# Mutating a nanobody against UPF0311 protein DEM27_11735

Target, UPF0311 protein DEM27_11735 from Hyphomicrobiales: MTTADPRLSFVAELAVTIAEPYMIGNVGPGIREVIPITGGTVTGPRLNGIVLPGGADWCLTRPDGICDIWARYTLKTDDGVLISLVNAGTCGQDAEGNFVGKTVPQFEVEEGPYTWLRHGHFVGTLLTDAGGTLARARLYEVM

Starting nanobody, numbered sequentially like the target: QVQLQESGGGLVQAGGSLRLSCAASGNSLSLNLLGWYRQAPGKEREFVAAIHRTGSSIYADSVKGRFTISRDNAKNTVYLQMNSLKPEDTAVYYCASLIFYYWGQGTQVTVSS

All structures and binding outcomes here were computed, not measured.

## Valine in place of Ile58

The first mutation put valine in place of the binder's Ile58, and predicted binding worsened against the reference (the best design so far, here the starting one). This CDR2 isoleucine had rested against target Gly30, Ile31 and Thr61. Valine is one carbon shorter and perhaps filled that patch less well, but the variant could not be placed reliably.

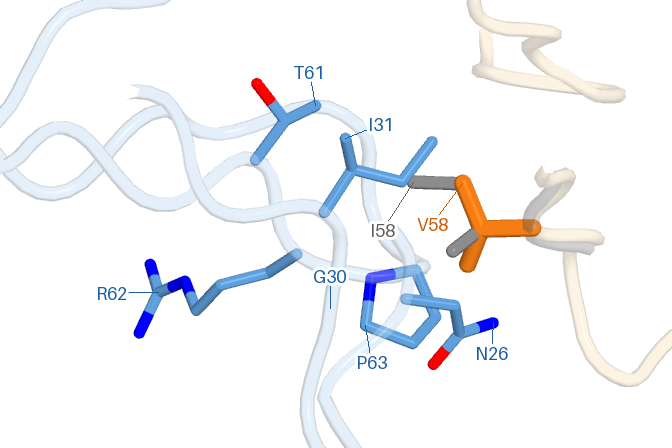
Valine in place of Ile58 near target Gly30, Ile31 and Thr61, with the old side chain gray, the new one orange and target residues blue. Dashes in these pictures mark polar contacts in a single prediction; the text goes by what most predictions agree on, which may be fewer bonds.

## Glycine in place of Leu33

In silico, glycine in place of Leu33 lowered affinity sharply. The CDR1 leucine had leaned on target Thr61. Glycine removes that nonpolar surface and loosens the backbone; either could have mattered, as no dependable pose emerged.

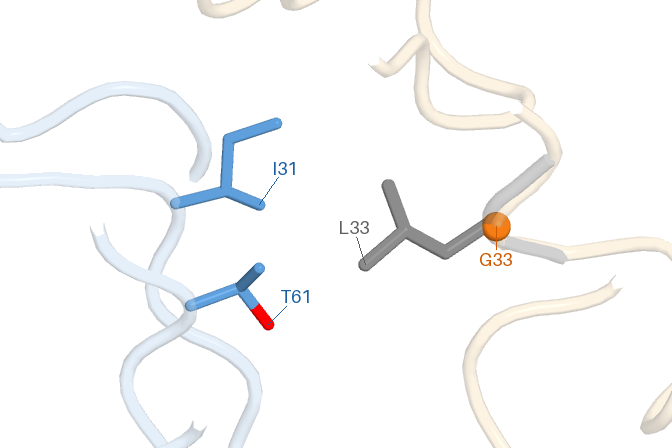
Glycine in place of Leu33, overlaid on the earlier pose by target Ile31 and Thr61.

## Serine in place of Thr54

According to the prediction, the variant with serine in place of Thr54 bound about as well as the reference. In CDR2, threonine had sat against target Met23, which serine only grazed. The missing methyl group apparently contributed little. The reference stayed.

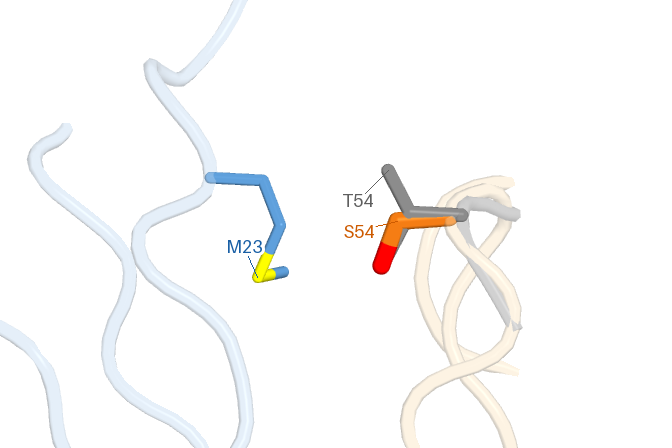
Serine in place of Thr54 beside target Met23.

## Tyrosine in place of Ser56

Versus the reference, the variant with tyrosine in place of Ser56 was the weaker predicted binder. The CDR2 serine had lain against target Gly25. A close approach to a glycine may leave little room for a ring, though the variant's placement was uncertain.

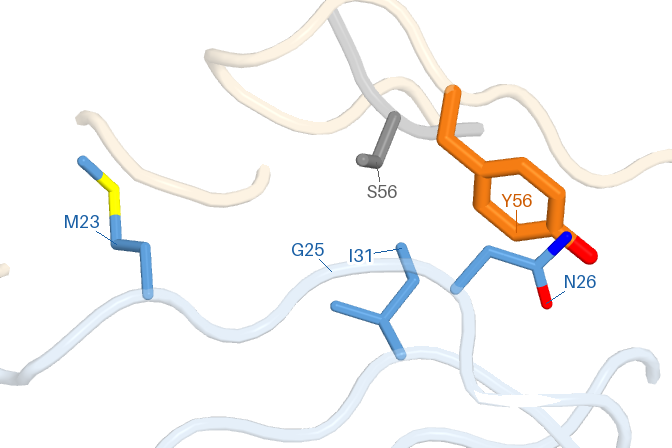
Tyrosine in place of Ser56 near target Met23, Gly25 and Asn26.

## Valine in place of Leu29, histidine in place of Ser56

Valine in place of Leu29, together with histidine in place of Ser56, impaired predicted binding. CDR1's Leu29 had touched target Glu20 and Pro21, while histidine brought another ring to the position facing Gly25. The pose was unreliable, and the two effects could not be separated.

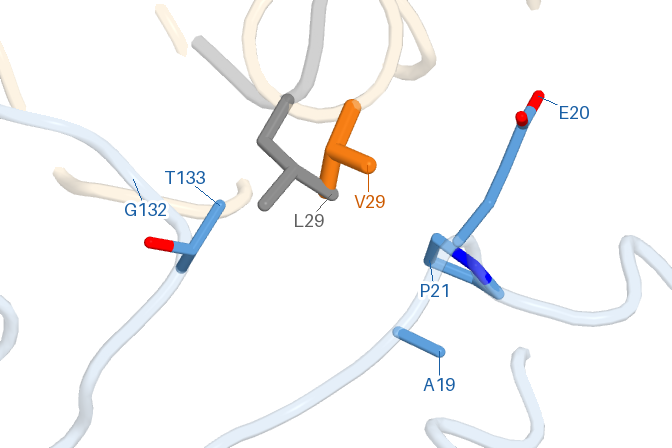
Valine in place of Leu29 near target Glu20 and Pro21.

## Serine in place of Thr54, arginine in place of Ile99

The variant with serine in place of Thr54 and arginine in place of Ile99 was a stronger predicted binder and became the reference. In CDR3, isoleucine had only brushed target Cys67 and Thr128. The long, positive arginine formed a salt bridge with target Glu33 and a hydrogen bond to Thr61. Since Ser54, again grazing Met23, had been neutral alone, arginine likely supplied the gain.

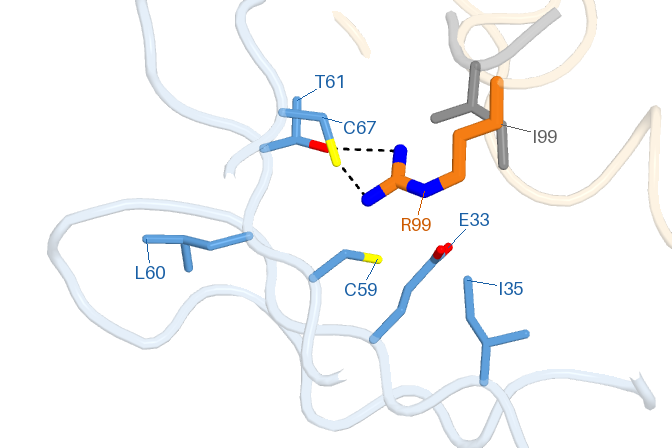
Arginine in place of Ile99 near target Glu33, Cys59, Thr61 and Cys67.

## Serine in place of Tyr101

Next came serine in place of Tyr101, and predicted binding improved. The CDR3 tyrosine had lain against target Asn98 and Phe99. Serine kept the Asn98 contact and hydrogen-bonded to the Phe99 backbone, suggesting that a small polar residue suited this strand.

Elsewhere, binder Asn32 and Arg45 gained hydrogen bonds to target Glu20 and Gln93, respectively, and binder Arg99 settled against Cys59. This variant became the reference.

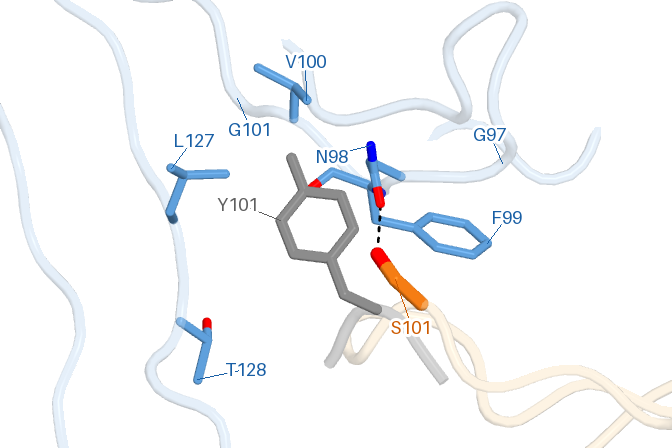
Serine in place of Tyr101 beside target Asn98 and Phe99.

## Isoleucine in place of Ser57, phenylalanine in place of Leu98

In silico, isoleucine in place of Ser57 with phenylalanine in place of Leu98 lowered affinity. CDR2 position 57 kept its backbone hydrogen bond to target Asn26, and CDR3 position 98 still met target Phe99. However, binder Arg45 and Arg99 lost their hydrogen bonds to Gln93 and Thr61, and Ser54 its contact with Met23. Added bulk at either site may have shifted the fit.

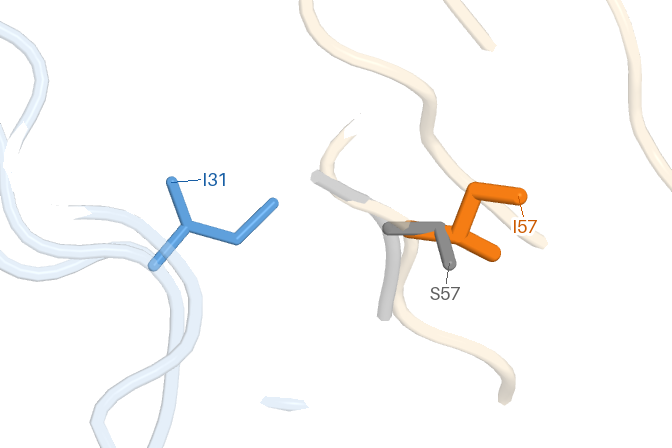
Isoleucine in place of Ser57 near target Ile31.

## Glycine in place of Ser30

According to the prediction, glycine in place of Ser30 left binding about level. Neither residue at this CDR1 position touched the target steadily. Binder Arg45's hydrogen bond to Gln93 and Ser54's contact with Met23 disappeared, so neither seemed essential. The mutation was not kept.

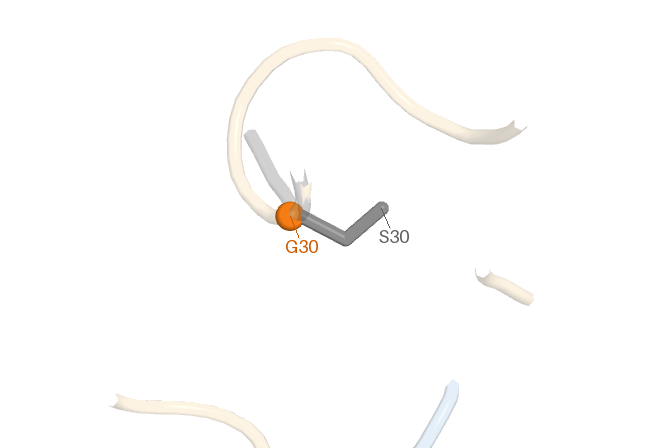
Glycine in place of Ser30, with no target residue close enough to draw.

## Histidine in place of Ser28, glutamine in place of Phe100

Versus the reference, the variant with histidine in place of Ser28 and glutamine in place of Phe100 was predicted to bind about equally well. In CDR1, histidine turned a glancing contact with target Glu20 into a hydrogen bond. In CDR3, glutamine met target Ala130, whereas phenylalanine had covered Thr128 and Gly132.

Binder Asn32 lost its bond to Glu20, and Leu29 and Tyr37 lost contact with target Thr133 and Phe99. Gains and losses may have cancelled, and the reference stayed.

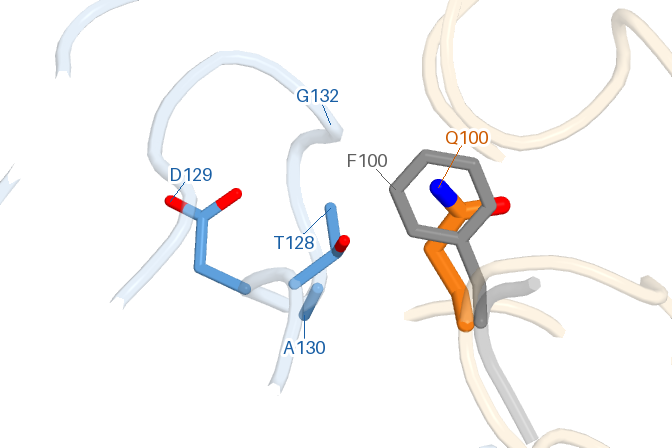
Glutamine in place of Phe100 near target Thr128, Ala130 and Gly132.

## Glutamate in place of Ser56

Glutamate in place of Ser56 impaired predicted binding. It retained the contact with target Gly25 and added a hydrogen bond to the Asn26 backbone, but binder Ser57 lost its own backbone bond to Asn26. The longer side chain seemingly displaced its neighbour, so the new bond was only a trade.

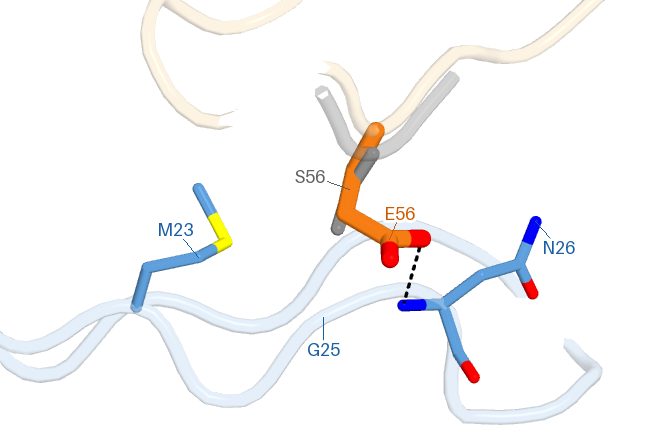
Glutamate in place of Ser56 beside target Gly25 and Asn26.

## Arginine in place of Asn32

The variant with arginine in place of Asn32 was a stronger predicted binder and became the reference. The CDR1 asparagine had hydrogen-bonded to target Glu20. Arginine instead stretched along Pro21 and Glu33 and formed a salt bridge with the latter, so both its length and its charge plausibly helped. In the framework, Tyr37 gained contact with target Gln93 as Arg45 lost its hydrogen bond there.

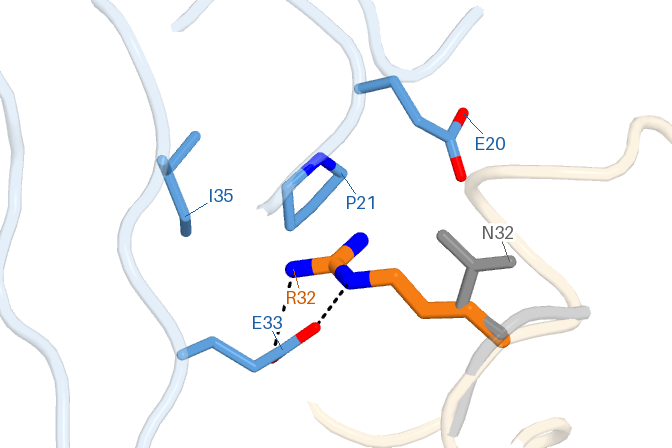
Arginine in place of Asn32 near target Glu20, Pro21 and Glu33.

## Phenylalanine in place of Leu29

With phenylalanine in place of Leu29, predicted binding held. The ring kept leucine's contact with target Pro21 but exchanged Glu20 for Ile18 and Gly132. Binder Asn27 and Ser30 also hydrogen-bonded to the target's Ala130 backbone. These extra contacts brought no clear benefit, and Leu29 stayed.

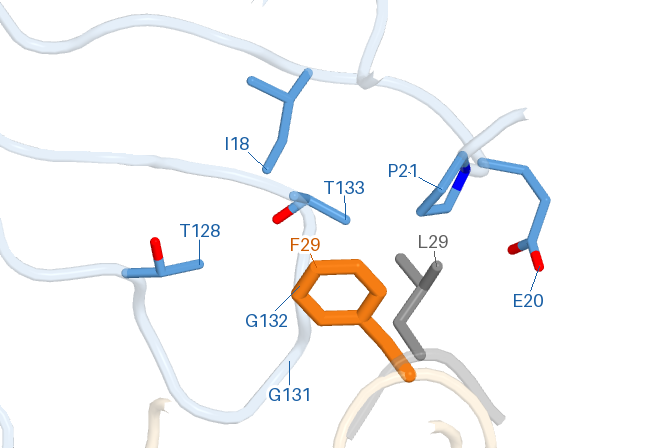
Phenylalanine in place of Leu29 among target Ile18, Pro21 and Gly132.

## Methionine in place of His52, methionine in place of Ser101

In silico, methionine in place of both His52 and Ser101 lowered affinity greatly. In CDR2, Met52 kept the contact with target Met23 and reached Gly25 and Ile31, but lacked histidine's hydrogen bond to Glu33. Met101 rested on target Phe99, giving up serine's bond to that backbone and its Asn98 contact.

Binder Arg32's packing moved from Glu33 to Met23, and Tyr37 left Gln93 and Phe99. Trading polar partners for nonpolar contact probably hurt, though each mutation's share was unknown.

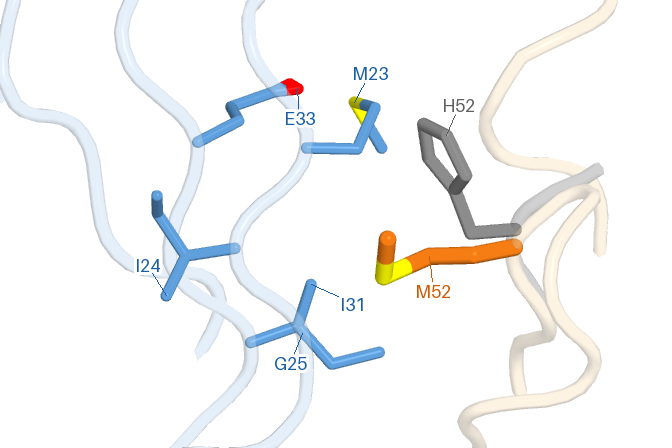
Methionine in place of His52 near target Met23, Gly25, Ile31 and Glu33.

## Glycine in place of Ile58

According to the prediction, the variant with glycine in place of Ile58 bound far worse than the reference. Isoleucine had by then spanned target Gly30, Ile31, Arg62 and Pro63. No trustworthy pose was found, but together with the valine result, this suggested that the patch needed isoleucine's full bulk.

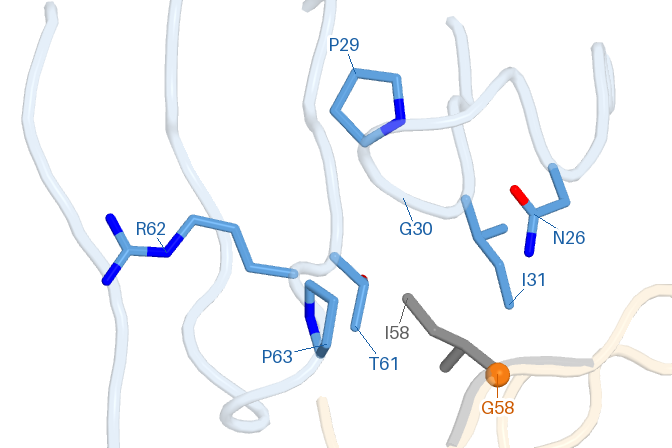
Glycine in place of Ile58, overlaid on the earlier pose by target Gly30, Ile31, Arg62 and Pro63.

## Leucine in place of Ser56

Versus the reference, the variant with leucine in place of Ser56 was a much weaker predicted binder, with no well-defined pose. Aromatic, acidic and aliphatic replacements had now each fared worse opposite target Gly25, pointing to size as the likely shared problem.

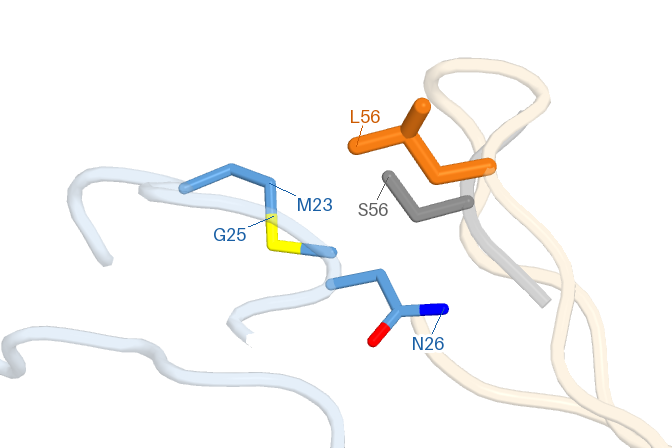
Leucine in place of Ser56 near target Met23, Gly25 and Asn26.

## Asparagine in place of Leu29

Asparagine in place of Leu29 made little difference to predicted binding. It left target Glu20 and Pro21 to touch Gly132 and hydrogen-bond to its backbone. Binder Asn27 gained a bond to the Ala130 backbone, while Tyr37 lost contact with Gln93. Position 29 seemed able to use either polar or nonpolar contacts. The reference stayed.

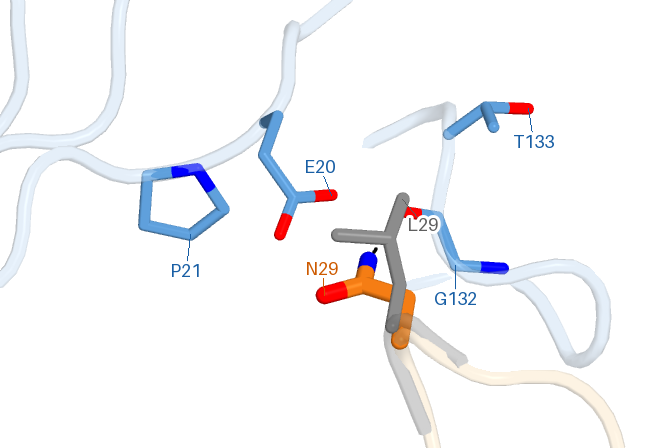
Asparagine in place of Leu29 near target Glu20, Pro21 and Gly132.

## Threonine in place of Ser54, valine in place of Phe100

The variant with threonine in place of Ser54 and valine in place of Phe100 roughly matched the reference in predicted binding and was not kept. Threonine restored the fuller contact with target Met23, while valine retained Thr128 but not Gly132. Binder Asn27 and Ser30 gained hydrogen bonds to the backbones of target Gly131 and Ala130, and Arg99 left Cys67. The aromatic ring appeared dispensable here.

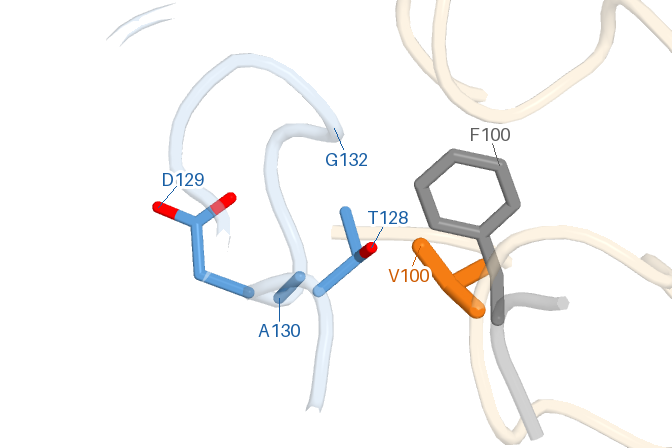
Valine in place of Phe100 near target Thr128 and Gly132.

## What the predictions favor against this target

The best design carried Arg32, Ser54, Arg99 and Ser101. It was predicted to bind far better than the start, with moderate confidence in its modelled interface.

Final sequence: QVQLQESGGGLVQAGGSLRLSCAASGNSLSLRLLGWYRQAPGKEREFVAAIHRSGSSIYADSVKGRFTISRDNAKNTVYLQMNSLKPEDTAVYYCASLRFSYWGQGTQVTVSS

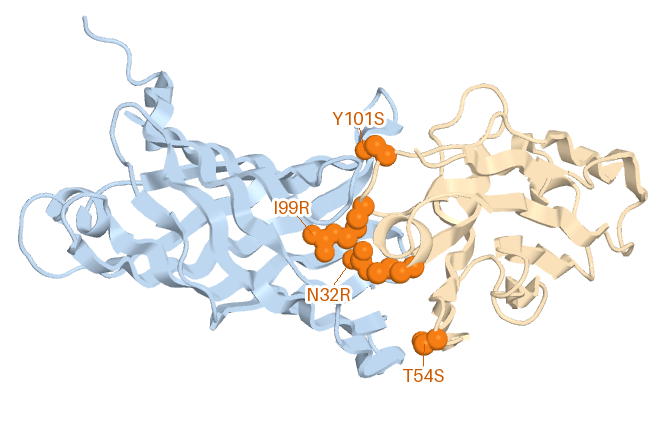
The final complex, with the target pale blue, the binder pale orange and side chains that differ from the start as orange spheres.

The predictions favored long, positive side chains near target Glu33, at binder positions 32 and 99. In the final model Arg32 held the salt bridge, while Arg99 lay against Cys59 and Cys67. They also favored substantial hydrophobic residues at 33 and 58, against Thr61 and the Gly30, Ile31, Arg62 and Pro63 patch, and serine at 56 and 101, beside Gly25 and the Phe99 backbone.

Binder Arg53 paired with target Glu20, and framework Tyr37, Arg45, Phe47 and Trp103 added further contact, though none was varied. Positions 29, 30 and 54 tolerated some change, as did 28 and 100 in paired mutations.

The models argued against shrinking Leu33 or Ile58, enlarging Ser56, or replacing the hydrogen-bonding His52 and Ser101 together with nonpolar residues.